# An antibody Fv against a DUF4160 protein

The target is a DUF4160 domain-containing protein from Bacteroidota.

Target sequence: MPTLFIIFGLRFYFYADEHLPIHIHIENGDGRAKINIDPIKTVYNKGIKPQDIKKAIRIIETYQDEIIEKWNEFHGE

Starting Fv, numbered sequentially along each chain: VH: EVQLVESGGGLVQPGGSLRLSCAASGFTLRRYIINWVRQAPGKGLEWVSWILLVLNVIYYADSVKGRFTISRDNAKNSLSLQMNSLRDEDTAVYYCARDFFIIGPQGIAVWGQGTTVTVSS VL: DIQMTQSPSSVSASVGDRVTITCRASQGIEDYLAWYQQKPGKAPKFLIYAASRLQSGVPSRFSGSGSGTDFTLTISSLQPEDFATYYCLQSYSDPYTFGGGTKVEIK

Predicted starting complex, target first:
């Protein structure tokens, strides 16, 4: 899956065949997670450390509108 | 229109210090990655550092870590590059440049015209 | 750090020639690859982003291709104003790194 961006060692990306609600996937060397964007909520976390999830949430909060816009572009919404 | 203007370049002795400024107009610095990139005479481009103010994140190239510091300038919508313990190899034209990050096209898209730093005995 | 190996270091070509410049990344960078044109005494000009997308106002004779590790900038019909040095840049991971540059000279 294409990377949207990388920051704090966290890779943020979409799956190609995803459905609503709008969400983003996150991974690093420790694991992976799925976070809904509107509202922002961790759906699952498989191995990502709490401090890294906190960083991911901060990024998603800061750029929520841009992430939603890119999700719509990627998924034809 | 979107512009970046560097200033503060000059001649300085090895071991000396110099402070560069990057003034932005036509956009808010806060949400964009702002880079410093340098070019030694007759050489290629070398990335120096970037800052993302909204997240308070700064990275430096290993060649300048501990000697260079990016901070917010006293002037509105401006950044500073404080350069300490300068060496001959720091002689270059210094550019500040805007990367869109996730907001727009990927890459360092908007460049200033540069300011020249010469480190010489 | 990701090393960008750019080749050739220089090329001499005639107006109308097809010029091809390559960059190779030391590891996969997806399409986080940009191309720049720089003329003497001037700041770099942003030409291509996402490996293949033309920046607004860039002539259609410029094109980019590649993904992963191998990337190409092509000038389909060289013009006199294309005399410049060209750089690639990866923005996949810190630190960002440029290729060594390719100087294009008009015969």
């Amino acid at each position: 899956m294409p990377t949207l961006f990388i920051i704090f060692g966290l890779r943020f990306y979409f799956y190609a065949d995803e459905h609503l609600p709008i969400h983003i996937h996150i991974e690093n060397g420790d694991g992976r997670a799925k976070i809904n964007i509107d509202p922002i909520k961790t759906v699952y976390n498989k191995g990502i450390k709490p401090q890294d999830i906190k960083k991911a949430i901060r990024i998603i909060e800061t750029y929520q509108d841009e992430i939603i816009e890119k999700w719509n572009e990627f998924h034809g919404e | 229109e979107v512009q970046l203007v560097e200033s503060g370049g000059g001649l300085v002795q090895p071991g000396g210090s110099l402070r560069l400024s990057c003034a932005a107009s036509g956009f808010t610095l806060r949400r964009y990655i702002i880079n410093w990139v340098r070019q030694a005479p007759g050489k290629g481009l070398e990335w120096v550092s970037w800052i993302l103010l909204v997240l308070n994140v700064i990275y430096y190239a290993d060649s300048v870590k501990g000697r260079f510091t990016i901070s917010r300038d006293n002037a509105k919508n401006s950044l500073s590059l404080q350069m300490n313990s300068l060496r001959d190899e720091d002689t270059a034209v210094y550019y500040c440049a805007r990367d869109f990050f996730i907001i727009g096209p990927q890459g360092i898209a908007v460049w200033g015209q540069g300011t020249t730093v010469t480190v010489s005995s | 750090d990701i090393q960008m190996t750019q080749s050739p270091s220089s090329v001499s070509a005639s107006v109308g020639d097809r010029v091809t410049i390559t960059c190779r990344a030391s590891q996969g960078i997806e399409d986080y690859l940009a191309w720049y044109q720089q003329k003497p005494g001037k700041a770099p000009k942003f030409l291509i982003y996402a490996a293949s997308r033309l920046q607004s106002g860039v002539p259609s004779r410029f094109s980019g291709s590649g993904s992963g590790t191998d990337f190409t900038l092509t000038i389909s019909s060289l013009q006199p104003e294309d005399f410049a040095t060209y750089y690639c840049l990866q923005s996949y991971s810190d630190p960002y790194t440029f290729g060594g540059g390719t100087k294009v000279e008009i015969k």

Every structure and outcome here comes from computation, and none has been measured in an experiment.

## The VH loops and the target helix

The first mutant, VH Val54Ala with VH Phe101Trp, shows poorer predicted binding than the starting design, which remains the template, the best design so far. VH Val54 rests against target Thr62 and Tyr63, while VH Phe101 has no stable partner. Alanine may cover that helix less well, but the mutant cannot be placed reliably, so neither swap can be singled out.

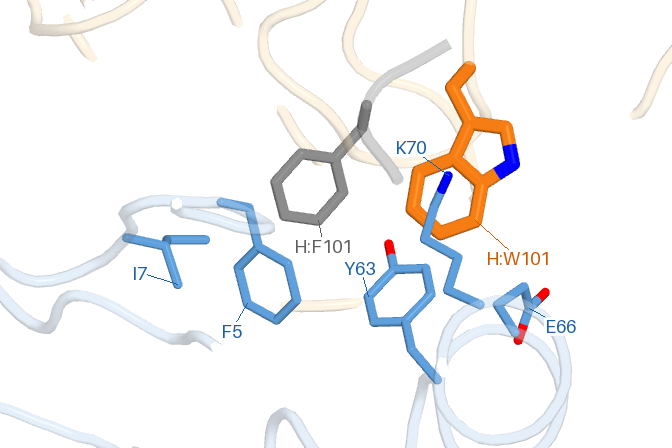
VH Phe101Trp, overlaid on the template's pose near target Phe5, Tyr63 and Glu66, with the old side chain gray, the new one orange and target residues blue. Here and below, any dashes link polar atoms that lie close in one sampled model; the discussion ignores those that don't recur across predictions.

VH Leu55Glu with VL Glu30Gly is predicted to be weaker than the template. VH Leu55 lies against target Thr62, and VL Glu30 hydrogen-bonds to target Thr3. The new pose is uncertain, but charging a packing residue and deleting a hydrogen-bonding side chain could both be costly.

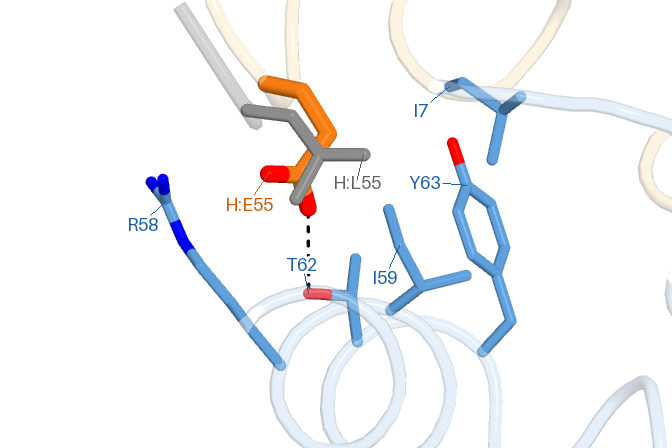
VH Leu55Glu beside target Arg58, Ile59 and Thr62.

With VH Arg31Asn and VH Val54Ile, the modelled complex holds together far less tightly. VH Arg31 normally hydrogen-bonds to target Thr62 and Tyr63 and forms a salt bridge with target Glu66, which neutral asparagine cannot do. Isoleucine might also crowd the helix, although there is no dependable pose to check.

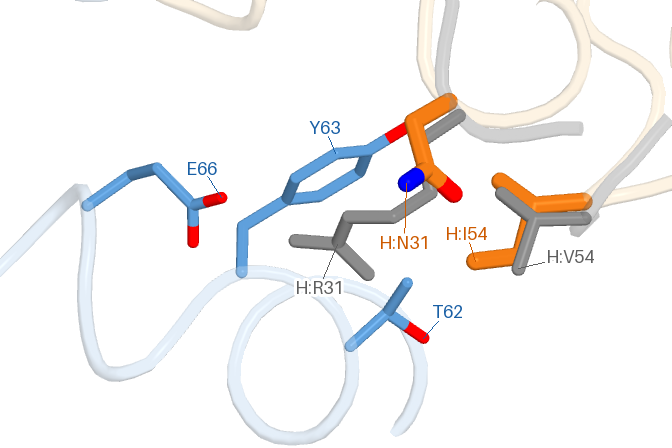
VH Arg31Asn and Val54Ile with target Thr62, Tyr63 and Glu66.

## CDR-H3 and the surrounding loops

VH Gln106Trp with VL Tyr92Met leaves predicted binding about where it was, and the template stays. The tryptophan only grazes target Thr3 and Leu4, where glutamine had no steady contact. Methionine takes over tyrosine's contact with target Ile6, suggesting that this contact does not require a ring.

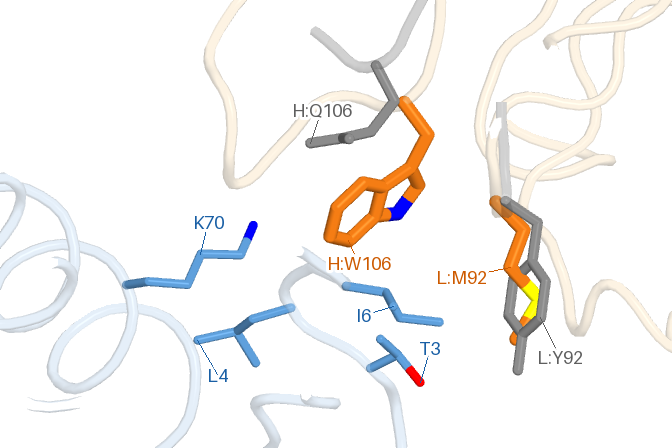
VL Tyr92Met and VH Gln106Trp with target Thr3, Leu4 and Ile6.

In the mutant with VH Leu55Ile and VH Ile102Lys, predicted recognition is far poorer. The original residues meet target Thr62 and Tyr63, respectively, and the mutant finds no convincing pose. Isoleucine branches closer to the backbone than leucine, and lysine brings charge to a nonpolar contact; either might spoil the fit.

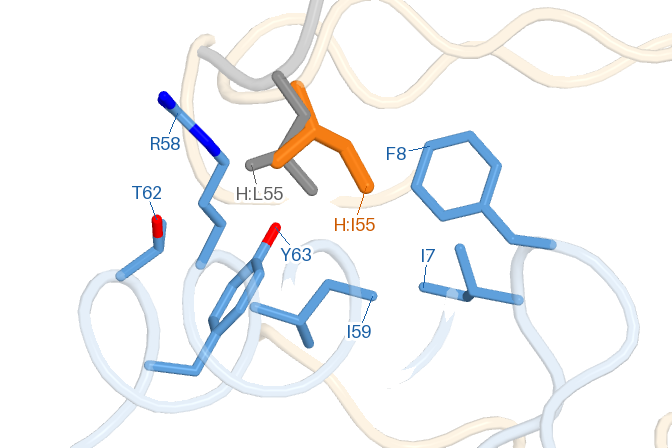
VH Leu55Ile near target Arg58, Ile59 and Thr62.

The complex bearing VH Val54Leu and VH Gln106Glu is expected to be much looser. VH Val54 touches target Thr62 and Tyr63, whereas VH Gln106 has no lasting contact. Leucine may be too long here, but without a trustworthy structure, the added negative charge is also a suspect.

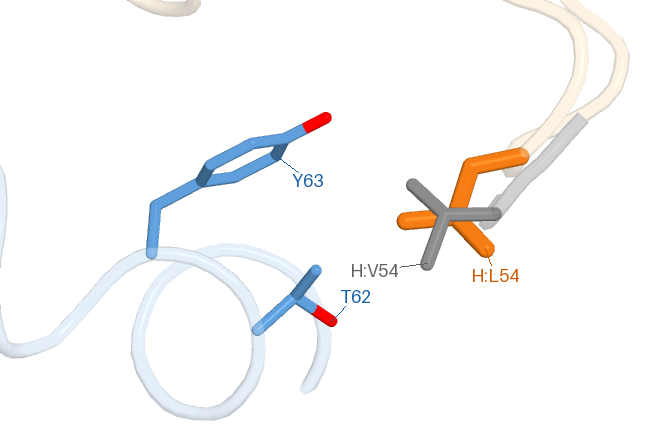
VH Val54Leu beside target Thr62 and Tyr63.

The mutant with VH Ile103Val and VL Tyr32Phe shows better predicted binding and becomes the template. Though smaller, VH Val103 keeps target Tyr63 and Glu66 and adds target Phe5 and Lys70. VL Phe32 gives up hydrogen bonds to the backbone of target Thr3 and Leu4, but still touches Thr3 and now reaches target Ile6. Elsewhere, VH Leu55, Phe101 and Gln106 gain contacts with target Phe8, Glu66 and Phe5, respectively. Together, the smaller side chains may let the surfaces settle closer.

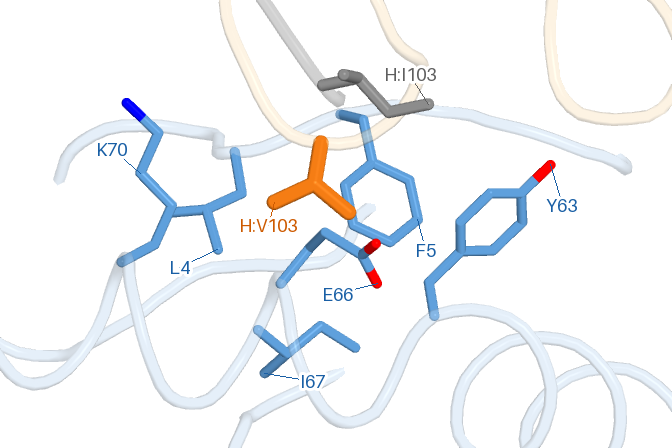
VH Ile103Val near target Phe5, Tyr63, Glu66 and Lys70, with the old binder overlaid on the new pose.

Against this template, VH Tyr59Asp with VH Gly104Leu is computed to be weaker. Aspartate loses a faint contact with target Phe8, and leucine skims target Lys70 and Glu73 where glycine skimmed target Leu4. VH Phe101, Val103 and Gln106 each lose recently gained packing, which may explain the decline.

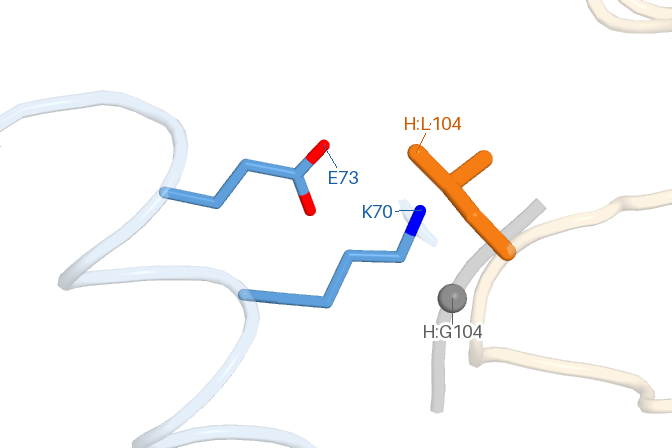
VH Gly104Leu near target Lys70 and Glu73, with the old binder overlaid on the new pose.

With VH Ile102Leu and VH Val103Leu, the Fv is predicted to bind more tightly, and both swaps enter the template. VH 102 keeps target Tyr63 and trades target Ile7 for Phe5 and Glu66, while VH 103 retains only target Glu66. CDR-H2 gains too: VH Val54, Leu55 and Val57 pick up target Tyr63, Ile59 and Ile7, respectively. The pair seems to shift the main packing role onto VH 102.

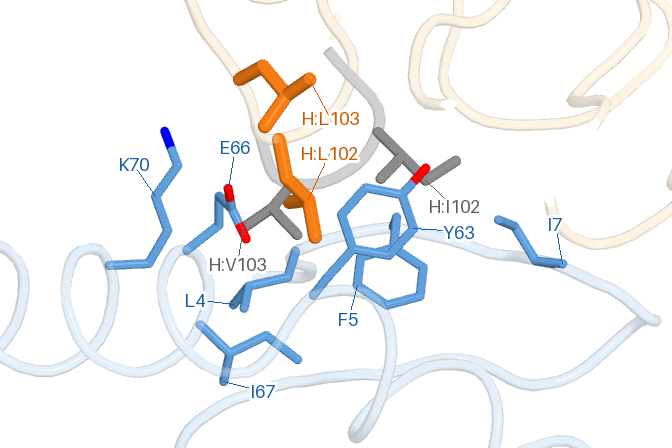
VH Ile102Leu and Val103Leu with target Phe5, Ile7, Tyr63 and Glu66.

VH Leu102Val with VL Pro95Leu pushes predicted binding sharply downward. The shorter valine keeps target Tyr63 but loses Phe5 and Glu66. The pose shifts, and CDR-H2 sheds contacts, including a hydrogen bond from VH Tyr59 to the backbone of target Phe8. Neither residue at VL 95 holds the target steadily, though removing proline could reshape its loop.

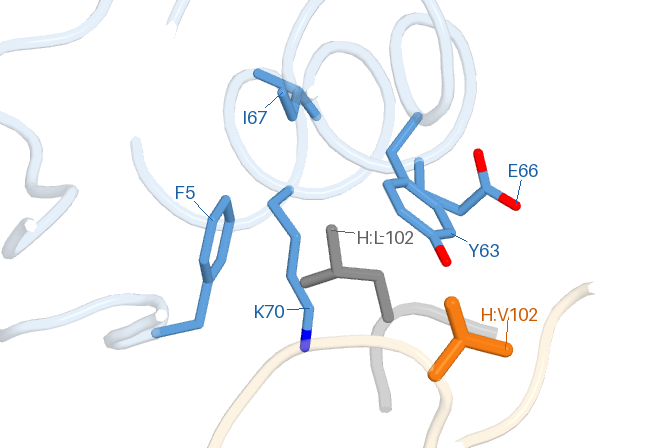
VH Leu102Val near target Phe5, Tyr63 and Glu66.

With VH Leu103Val and VL Tyr92Trp, modelled recognition is far poorer than the template's. Valine keeps target Glu66 and adds Ile67 and Lys70, and tryptophan covers target Thr3 and Ile6 as tyrosine did. These local contacts do not explain the drop. Losses elsewhere might: VH Val57, Tyr59 and Leu102 let go of target Ile7, Phe8 and Glu66, respectively.

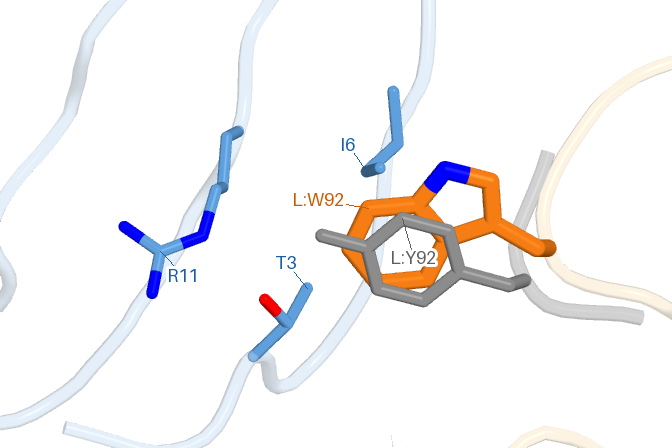
VL Tyr92Trp beside target Thr3, Ile6 and Arg11.

## CDR-H2 and the VL contacts

The complex carrying VH Leu55Tyr and VL Glu30Lys is expected to be much looser. Tyrosine adds hydrogen bonds to the helix but loses leucine's contact with target Tyr63, and the pose moves. In the template, VL Glu30 hydrogen-bonds to target Thr3 and forms a salt bridge with target Arg11. Lysine forfeits both and sets a positive charge beside that arginine, so repulsion probably contributes.

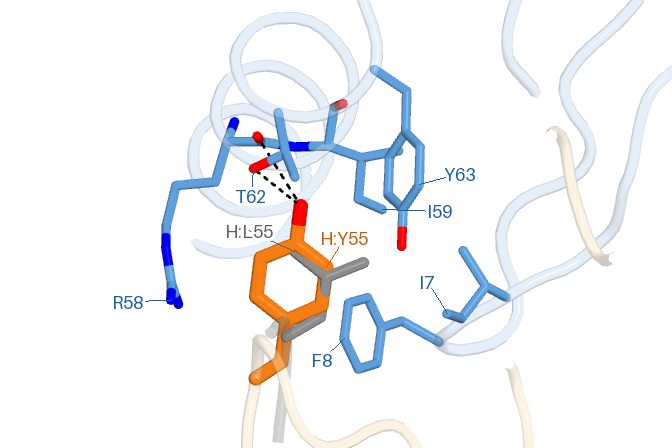
VH Leu55Tyr with target Arg58, Ile59, Thr62 and Tyr63.

The mutant with VH Leu52His and VH Phe101Tyr shows far poorer predicted binding. VH Leu52 only brushes target Ile7 and Tyr63, but in this template VH Phe101 nestles against target Phe5, Ile7 and Tyr63. Both swaps add polar groups that might be buried without partners, though no reliable pose emerges to support this.

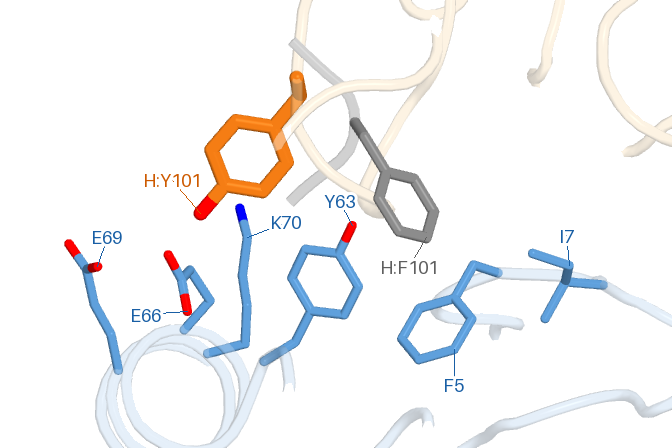
VH Phe101Tyr near target Phe5, Ile7 and Tyr63.

VL Glu30Trp with VL Tyr92Gly is predicted to be weaker than the template. Tryptophan lies against target Ile6 and Arg11 but lacks glutamate's hydrogen bonds and salt bridge. Glycine scarcely reaches target Ile6, where tyrosine covered both it and Thr3. The new packing apparently cannot repay the combined losses.

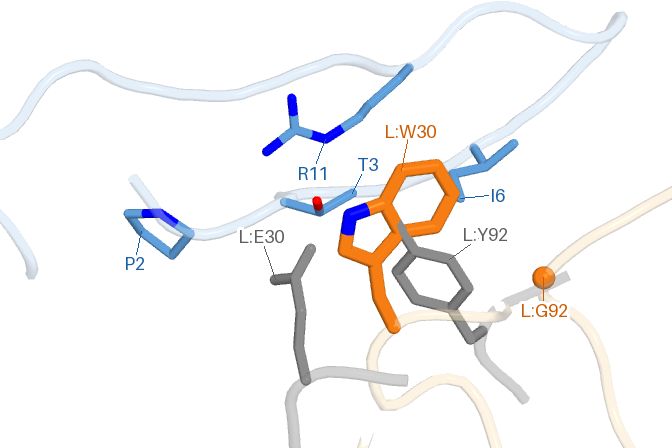
VL Glu30Trp and Tyr92Gly with target Thr3, Ile6 and Arg11.

With VH Leu52Val and VL Phe32Gln, the modelled Fv binds far less tightly. Valine turns a marginal contact into packing against target Ile7 and Phe8, but glutamine only grazes target Thr3, where the ring sat firmly. VH Val54, Val57 and Tyr59 also lose contacts, so a local gain can accompany an overall loss.

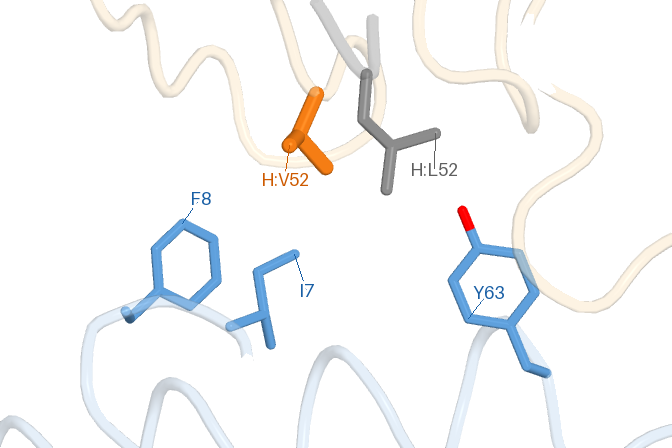
VH Leu52Val near target Ile7, Phe8 and Tyr63.

VH Val54Gly with VL Phe32Tyr sends predicted binding steeply downward. Glycine loses most of valine's contact with target Thr62 and Tyr63, plus a backbone hydrogen bond to target Arg58, perhaps because the loop becomes more flexible. Tyrosine restores the hydrogen bonds to the backbone of target Thr3 and Leu4, yet these do not rescue the pair.

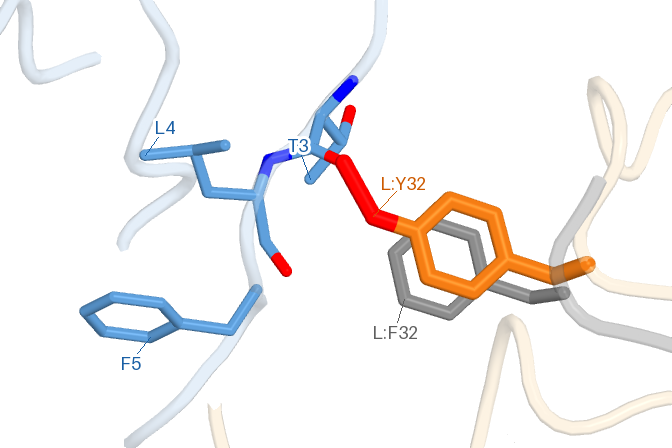
VL Phe32Tyr beside target Thr3, Leu4 and Phe5.

## Around target Phe5 and Ile6

In the mutant with VH Phe101Met and VL Tyr92Phe, predicted recognition is poorer. Methionine gives up the ring's packing against target Phe5, Ile7 and Tyr63 and merely skims the helix, while VL Phe92 preserves contact with target Thr3 and Ile6. That points toward the VH swap without proving it responsible.

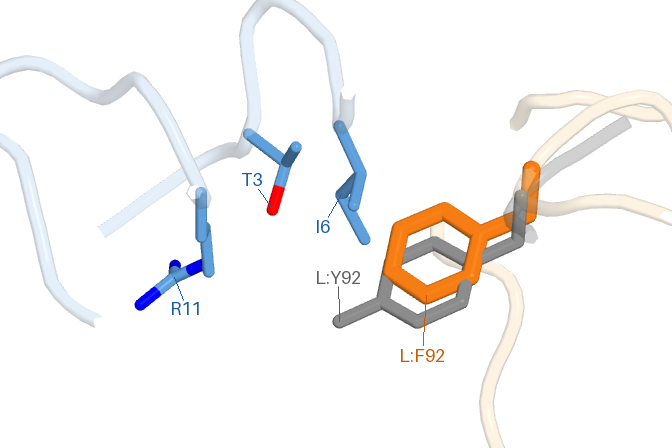
VL Tyr92Phe near target Thr3, Ile6 and Arg11.

The complex bearing VH Phe101Arg and VH Leu103Val is expected to be tighter, and both swaps are kept. Arginine leaves target Ile7 and Tyr63, stays against target Phe5 and hydrogen-bonds to the backbone of target Ile6. Its hydrocarbon stem and polar tip plausibly suit a strand offering both kinds of partner. VH 103 moves from target Glu66 to Tyr63, and VH Leu102 gains target Ile59.

VH Val54, Val57 and Tyr59 lose the same contacts as in several poorer mutants, so those contacts appear dispensable here. VH Leu103Val also fared badly alongside VL Tyr92Trp, a reminder that each outcome belongs to the pair.

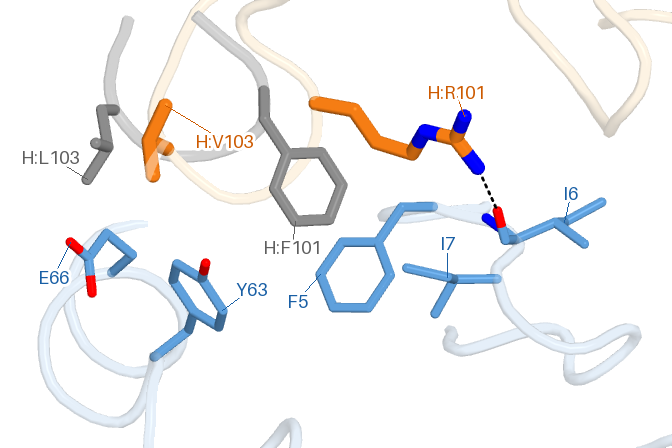
VH Phe101Arg and Leu103Val with target Phe5, Ile6, Tyr63 and Glu66.

## What this target wants

This last mutant is the best overall, with a confidently modelled interface and far better predicted binding than the start. Its net swaps are VH Phe101Arg, VH Ile102Leu, VH Ile103Val and VL Tyr32Phe.

Final Fv: VH: EVQLVESGGGLVQPGGSLRLSCAASGFTLRRYIINWVRQAPGKGLEWVSWILLVLNVIYYADSVKGRFTISRDNAKNSLSLQMNSLRDEDTAVYYCARDFRLVGPQGIAVWGQGTTVTVSS VL: DIQMTQSPSSVSASVGDRVTITCRASQGIEDFLAWYQQKPGKAPKFLIYAASRLQSGVPSRFSGSGSGTDFTLTISSLQPEDFATYYCLQSYSDPYTFGGGTKVEIK

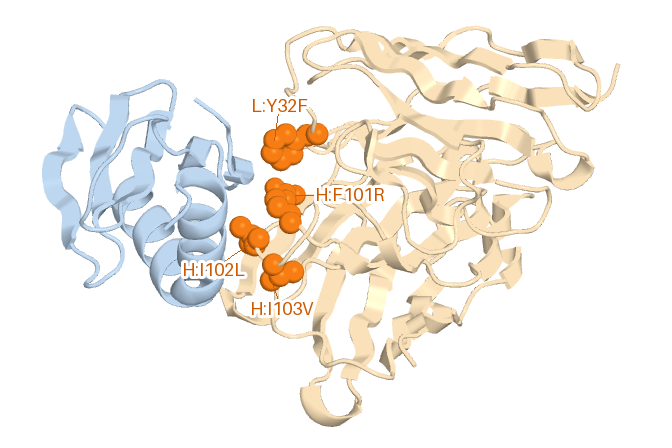
The final complex, with the target pale blue, the binder pale orange and side chains that differ from the start as orange spheres.

The predictions favor a hydrophobic centre spanning the target's strand and helix. VH Leu102 meets target Phe5, Ile7, Ile59 and Tyr63, supported by an aliphatic residue at VH 103, VH Trp50 on target Ile7 and VH Val57 on target Phe8. At VH 101, the favored design has arginine, which both packs and bonds to the strand's backbone.

Along the helix, they favor keeping compact VH Val54 on target Thr62 and VH Leu55 on target Arg58 and Ile59. On the VL side, they favor Phe32 against target Thr3 and a side chain at VL 92, such as tyrosine, that covers target Ile6. Complementary charges complete the interface: VH Arg31 with target Glu66, and VL Glu30 with target Arg11.

The predictions argue against removing or reversing those charges, resizing VH 54, replacing VH Leu55, or putting a shorter or charged residue at VH 102. Because every swap comes with a partner, these single-position preferences remain inferences.